The target is a bacterial DUF1330 domain-containing protein, and the sequence used here may be just one domain of it. The site spans a helical stretch and the neighbouring strands, where several phenylalanines lie among charged side chains.

Target sequence: MTDLPVHVVANFTVQDAAKYREYEKGFFPILKKHGGEFITFDDSSVTFEGAAPPEGRIVLLKFPSQQAATAWYDDPDYQALSEHRRAGTTLNFLTMVHSIAPRN

Starting nanobody (VHH): EVQLVESGGGLVKPGGSLRLSCAASGFTFDDYVMAWFRQAPGKEREFVSAILFNGLAFYADSVKGRFTISRDNAKNSLYLQMNSLRAEDTAVYYCARSRIFFLIRDPGEYDYWGQGTLVTVSS

Predicted structure:
Amino acid sequence: MTDLPVHVVANFTVQDAAKYREYEKGFFPILKKHGGEFITFDDSSVTFEGAAPPEGRIVLLKFPSQQAATAWYDDPDYQALSEHRRAGTTLNFLTMVHSIAPRN
Amino acid sequence: EVQLVESGGGLVKPGGSLRLSCAASGFTFDDYVMAWFRQAPGKEREFVSAILFNGLAFYADSVKGRFTISRDNAKNSLYLQMNSLRAEDTAVYYCARSRIFFLIRDPGEYDYWGQGTLVTVSS
């Protein structure tokens, strides 16, 4: 688990575009600092089933380890940047997802 | 000074191919979303393709399967391989950059533009 990659999934709606843009301006450098990979984003996701479909944007990130993802989230520079995200979005979740260890 | 300089445009017959290049300087190329837009005479500038620093690419529906965007971060260069060209692809093609990926298809999100390179698809 500690040596396996992890994914981070976020789902949020943008309420204040100007504030959200300030978050994105600093996003990629801090992601890169922690070895994070930007996998995709989607504003038009399709929910096949479920009572609580995601609303707004989904972002998918990958980190080389749980330690890297935690260090990214705990980085004081990321936390300062995230105040723009908190002010500009309604966040449903920002969640780390563990990998299943490879078989054999 | 930020510069984006497009090249590779020209006259080509329908079904032909062209490769556009955009040379970038004056900024940290690796940190930007890069995009191609185009503008036909009398029409609004329209999104063609965008690519994130890590190679994740997005395309307008009208060019999917025919155009391929790529970037070489070591050479500060953006490319557009255009295959199976059609008359409706005739336009001035612009290279653009953005710090962010919020509204990647919206020209208003891009903060610097090249001067453009003309592509003419005609018999």

Plausible as they may look, all structures and binding effects here are computed rather than measured. Numbering runs sequentially along each chain, without an antibody scheme. Residues belong to the nanobody unless marked as the target's.

In the starting model, CDR3 lays Ile100, Phe101 and Phe102 along the helical stretch, while CDR2 meets target Phe28, Phe38, Thr40 and Phe41. Salt bridges join Asp31 to target Lys32 and Glu109 to target Arg21. This design is the initial running best, and each variant is built on and compared with the running best of the moment.

The first variant changes phenylalanine 58 to valine and glutamate 109 to aspartate, and is predicted to be harmless. In CDR2, the smaller Val58 loses the packing on target Phe41, while in CDR3 the shorter acid still pairs with target Arg21. The ring at 58 therefore looks dispensable. With nothing gained, neither substitution is kept.

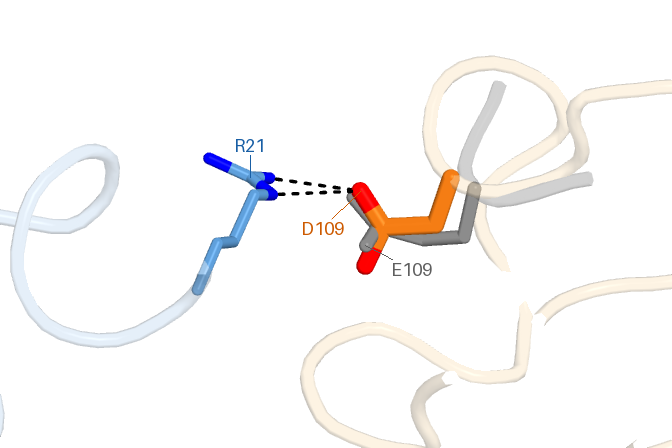
Glutamate 109 to aspartate beside target Arg21, with the old side chain in gray, the new one in orange and the target in blue. Each close-up shows one of several predicted models, with close polar atoms joined by dashes; only those that persist from model to model count as bonds in the text.

Combining phenylalanine 102 to glutamine with glutamate 109 to tryptophan is predicted to be very harmful. Phe102 normally rests against target Val14, Ala17, Tyr20 and Arg21, and its backbone hydrogen-bonds to target Glu24 and Arg57. The variant has no reliable pose to inspect. A polar amide may suit that largely hydrophobic patch poorly, and tryptophan cannot form the salt bridge, so either change could be responsible.

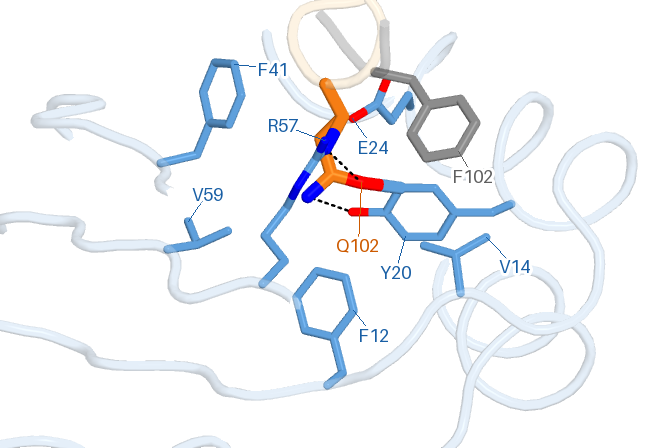
Phenylalanine 102 to glutamine, with target residues including Val14, Tyr20, Glu24 and Arg57.

With phenylalanine 101 to arginine and phenylalanine 102 to leucine, the nanobody is far less likely to bind, by the model. Phe101 ordinarily sits against target Glu24, Phe28, Phe38 and Phe41. Arginine would bring a charge into that aromatic cluster just as leucine removes the neighbouring ring. This is only an inference, since no dependable complex emerges.

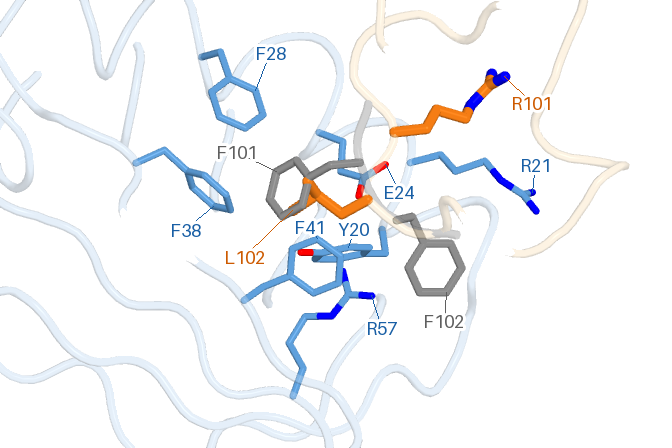
Phenylalanine 101 to arginine and phenylalanine 102 to leucine, near target Tyr20, Glu24, Phe28, Phe38 and Phe41.

Isoleucine 100 to tyrosine, on its own, is predicted to be harmful. Tyrosine contacts target Arg21, Glu24 and Lys25 just as isoleucine does, but nearby Phe102 loses its packing on target Arg21. The larger ring may shift the loop, preserving its own contacts at a neighbour's expense. Ile100 stays.

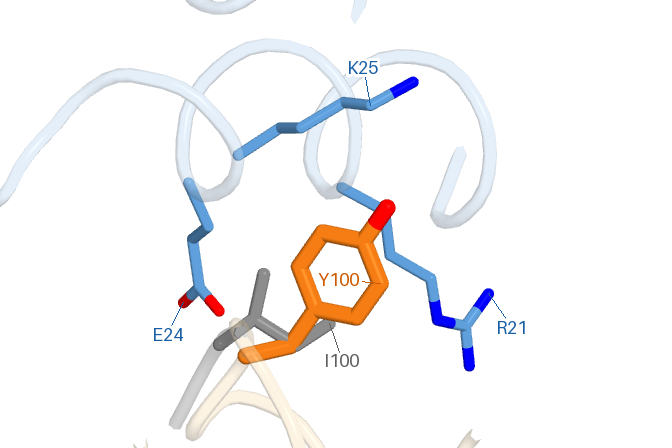
Isoleucine 100 to tyrosine against target Arg21, Glu24 and Lys25.

In CDR1, aspartate 30 to isoleucine leaves predicted binding about the same. Asp30 has no consistent target contact in this design, and isoleucine only grazes target Lys32. A hydrophobic group at the rim apparently finds little to bury, and it is not carried forward.

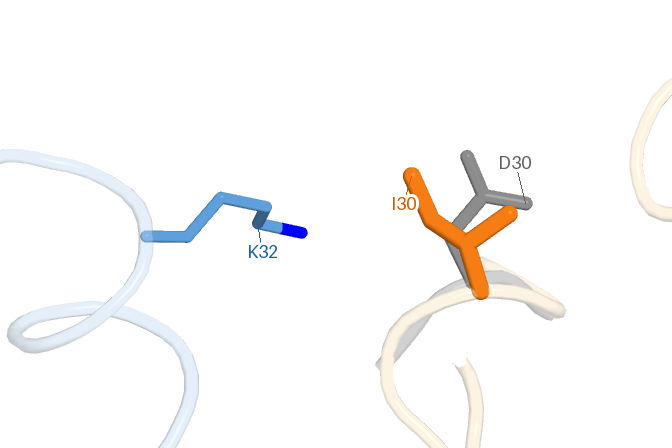
Aspartate 30 to isoleucine near target Lys32.

Next come asparagine 54 to tyrosine and phenylalanine 102 to valine, a pairing predicted to be severely harmful. It removes the CDR2 amide that hydrogen-bonds to the backbone of target Phe38 and greatly shrinks the side chain at 102. The model cannot place this nanobody with confidence. Losing the Phe102 ring is a recurring suspect, although another substitution accompanies it each time.

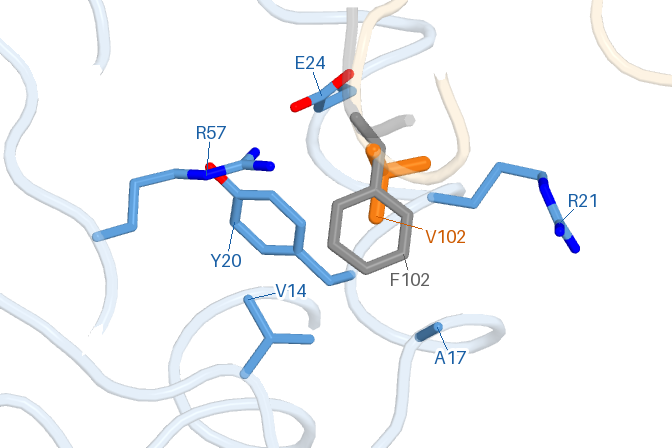
Phenylalanine 102 to valine among target Val14, Ala17, Tyr20 and Arg21.

Changing phenylalanine 53 to tyrosine and asparagine 54 to phenylalanine is predicted to be helpful. Tyr53 keeps the contact with target Phe28, while Phe54 trades the hydrogen bond for packing on target Phe28 and Phe38. Elsewhere, Phe101 loses target Phe28 and Ile104 loses target Phe41. The added aromatic packing from CDR2 may outweigh those losses, but the credit cannot be divided between the substitutions. Both enter the new running best.

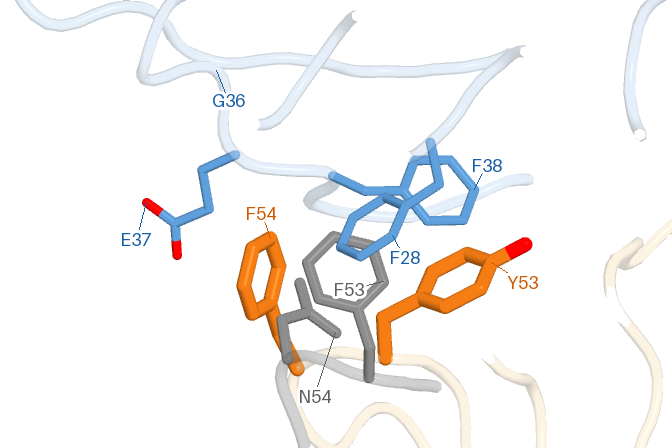
Phenylalanine 53 to tyrosine and asparagine 54 to phenylalanine, beside target Phe28, Gly36, Glu37 and Phe38.

A variant with phenylalanine 102 to tyrosine and leucine 103 to glycine is less likely to bind, by the model. Tyr102 retains target Val14, Ala17 and Tyr20, but loses the packing on target Arg21 and the backbone hydrogen bond to target Arg57. Gly103 gives up leucine's faint contact with target Arg21, and contacts around target Phe28 rearrange. The extra hydroxyl may fit awkwardly, or glycine may loosen the loop.

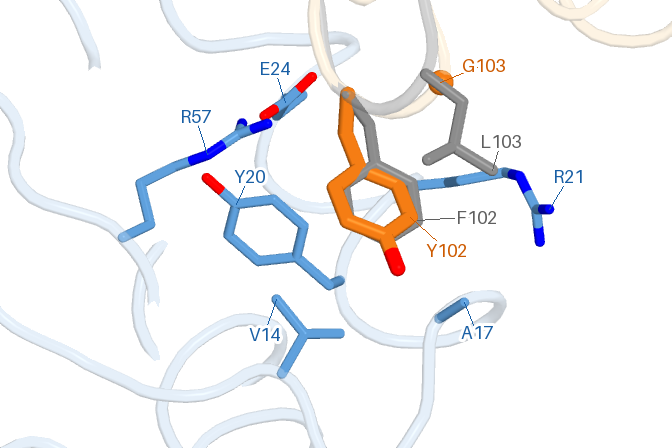
Phenylalanine 102 to tyrosine and leucine 103 to glycine, with target Val14, Ala17, Tyr20, Arg21 and Arg57.

The prediction for leucine 52 to histidine plus arginine 99 to glutamate is strongly harmful. In the running best, Leu52 lies against target Phe38 and Phe41, and Arg99 in CDR3 both leans on target Lys25 and hydrogen-bonds to its backbone. The variant yields no trustworthy pose, so this pair alone cannot distinguish added polarity at 52 from charge reversal at 99.

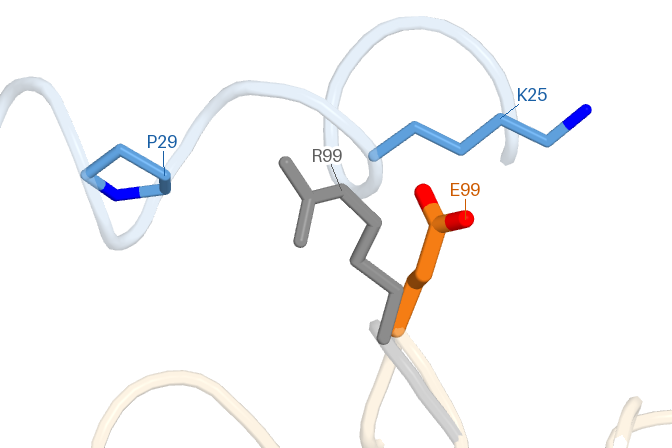
Arginine 99 to glutamate near target Lys25 and Pro29, with the variant laid onto the earlier design's pose.

Taken alone, arginine 99 to glutamate is predicted to be harmless. Glu99 loses the hydrogen bond and merely brushes target Glu24, Lys25 and Phe28, so arginine's contacts seem to be worth little. That points to histidine 52, alone or in combination, as the likely trouble in the previous variant. The running best keeps Arg99.

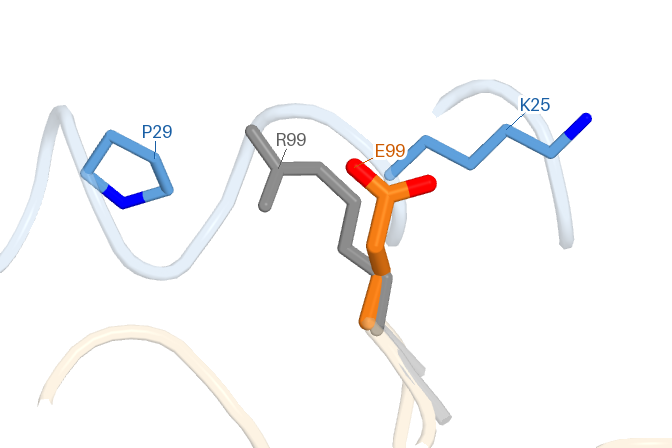
Arginine 99 to glutamate beside target Lys25 and Pro29.

Leucine 52 to isoleucine makes the design about as likely to bind, by the model. Ile52 only skims target Phe28 and Phe41, and Phe54 loses target Phe28. In exchange, Val33 and Phe101 pick up that ring and Tyr53 reaches target Lys32. The interface seems able to adjust to a different shape at 52 when the side chain stays hydrophobic. Leucine is retained.

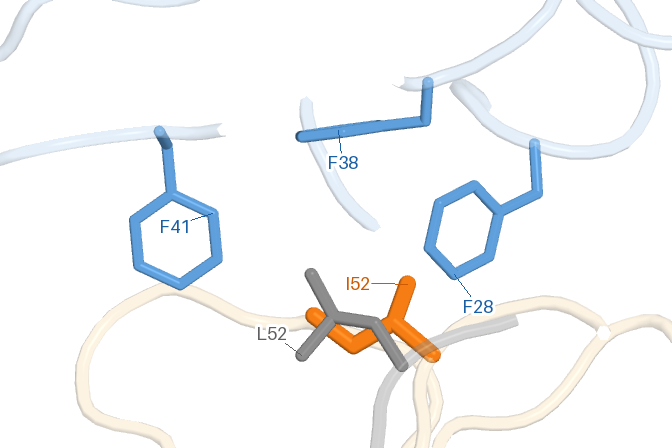
Leucine 52 to isoleucine among target Phe28, Phe38 and Phe41.

Together, leucine 56 to phenylalanine and isoleucine 100 to glycine are predicted to be harmful. In CDR2, Phe56 contacts target Thr40 as leucine does. Gly100, however, leaves only a faint touch on target Glu24 where isoleucine also covers target Arg21 and Lys25. The Asp31 salt bridge and Phe102's packing on target Arg21 disappear too. The missing side chain at 100 is the likelier cause, though it is not isolated.

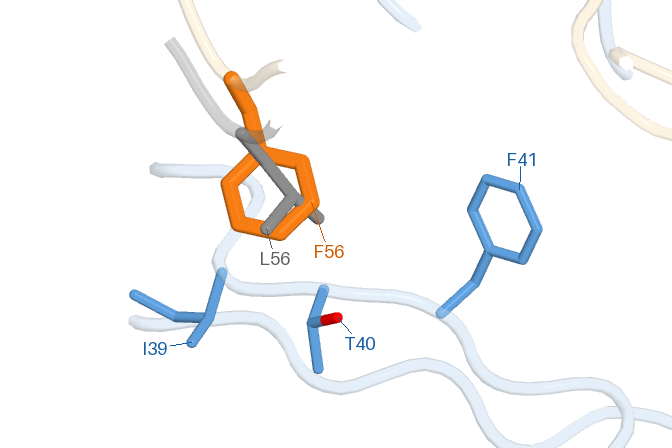
Leucine 56 to phenylalanine alongside target Ile39, Thr40 and Phe41.

Leucine 103 to proline leaves the nanobody much less likely to bind, by the model. Leu103 hardly meets target Arg21, so lost contacts do not explain why no convincing pose is found. Proline restricts the backbone and removes an amide hydrogen, which could distort CDR3 right beside Phe101 and Phe102.

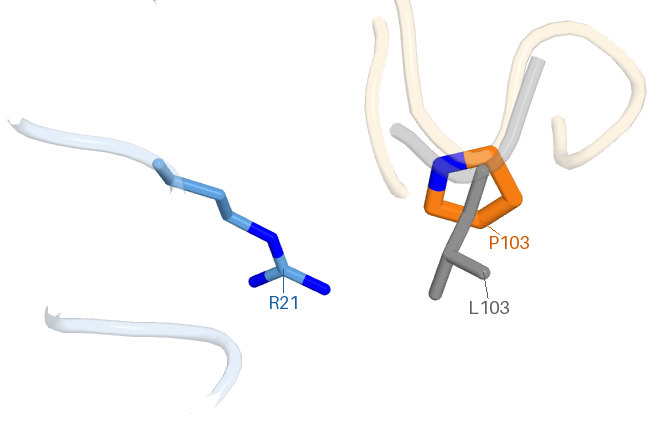
Leucine 103 to proline near target Arg21.

Glutamate 109 to tyrosine is predicted to be very harmful. The neutral ring cannot make the salt bridge to target Arg21, and the model no longer settles on a complex. Aspartate is tolerated here while the tyrosine and tryptophan variants both fare badly, suggesting a need for negative charge, modest size or both.

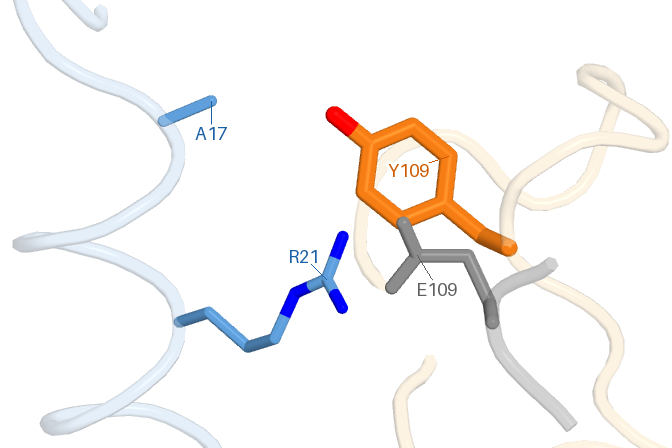
Glutamate 109 to tyrosine with target Ala17 and Arg21.

Pairing aspartate 31 to serine with tyrosine 53 to lysine makes binding far less likely, by the model. Serine removes the charge partner of target Lys32, while lysine replaces a ring resting on target Phe28 and brings positive charge to the same area. Lost packing and repulsion are both plausible, but there is no firm pose to check them against.

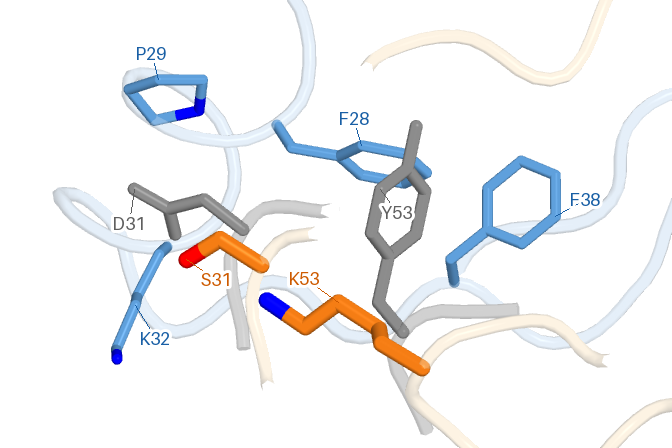
Aspartate 31 to serine and tyrosine 53 to lysine, near target Phe28, Pro29, Lys32 and Phe38.

For tyrosine 53 to valine with leucine 103 to phenylalanine, the predicted effect is strongly harmful. Val53 still reaches target Phe28, and Phe103 now lies against target Ala17. Meanwhile Phe102 loses its packing on target Ala17 and Arg21 and gains packing on target Arg57. The new ring may displace its neighbour, or valine may cover too little surface. Several contacts are gained, so the contacts alone do not account for so large a drop.

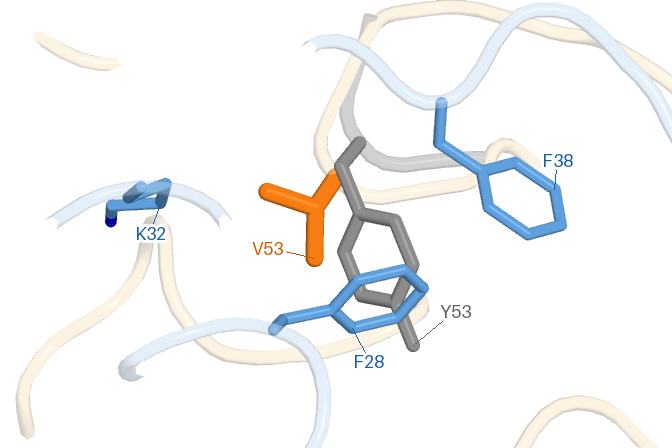
Tyrosine 53 to valine beside target Phe28, Lys32 and Phe38.

Phenylalanine 54 to aspartate is predicted to be helpful. Asp54 gives up target Phe28, fits against target Glu37 and Phe38, and restores the hydrogen bond to the backbone of target Phe38. The Asp30 backbone now bonds to target Lys32, Val33 meets target Phe28 and Tyr53 meets target Leu31, while Leu56 loses target Thr40 and Phe102 loses target Ala17. Where asparagine offers a hydrogen bond and phenylalanine offers packing, aspartate supplies both, and its small size may let CDR1 and CDR2 settle closer despite the nearby target acid. This variant becomes the running best.

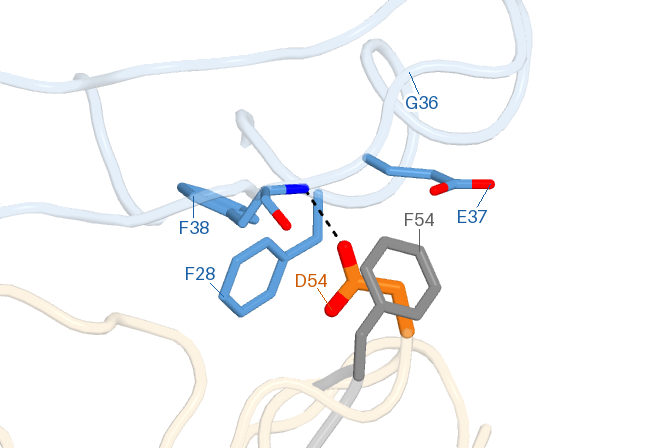
Phenylalanine 54 to aspartate with target Phe28, Gly36, Glu37 and Phe38.

The best design overall differs from the start by phenylalanine 53 to tyrosine and asparagine 54 to aspartate. By the model it is far more likely to bind than the starting nanobody, although its interface is predicted with only moderate confidence.

Final sequence: EVQLVESGGGLVKPGGSLRLSCAASGFTFDDYVMAWFRQAPGKEREFVSAILYDGLAFYADSVKGRFTISRDNAKNSLYLQMNSLRAEDTAVYYCARSRIFFLIRDPGEYDYWGQGTLVTVSS

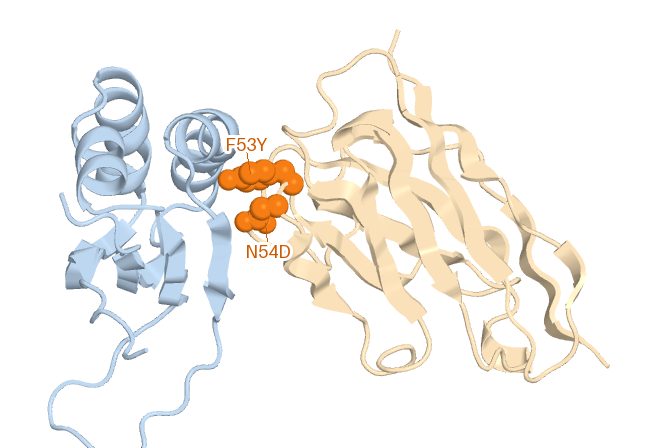
The whole final complex, with the target in pale blue, the nanobody in pale orange and the side chains that differ from the start as orange spheres.

For this target, the predictions favor a hydrophobic CDR3 stretch: isoleucine at 100 along the helix, phenylalanine at 101 in the target's aromatic cluster, and phenylalanine at 102 against target Val14, Tyr20 and Arg21. In CDR2 they favor an aliphatic residue at 52, an aromatic at 53, and aspartate at 54 to engage the backbone of target Phe38. An acid at 109 suits target Arg21, and one at 31 probably suits target Lys32. The evidence for 31, 53, 101 and 102 comes only from paired substitutions.

Positions 30, 58 and 99 appear tolerant of the changes tried. The predictions argue against proline at 103, a bulky aromatic at 109, and either tyrosine or glycine at 100. They also disfavor variants that remove the ring at 102 or put positive charge at 53 or 101, facing the target's phenylalanines.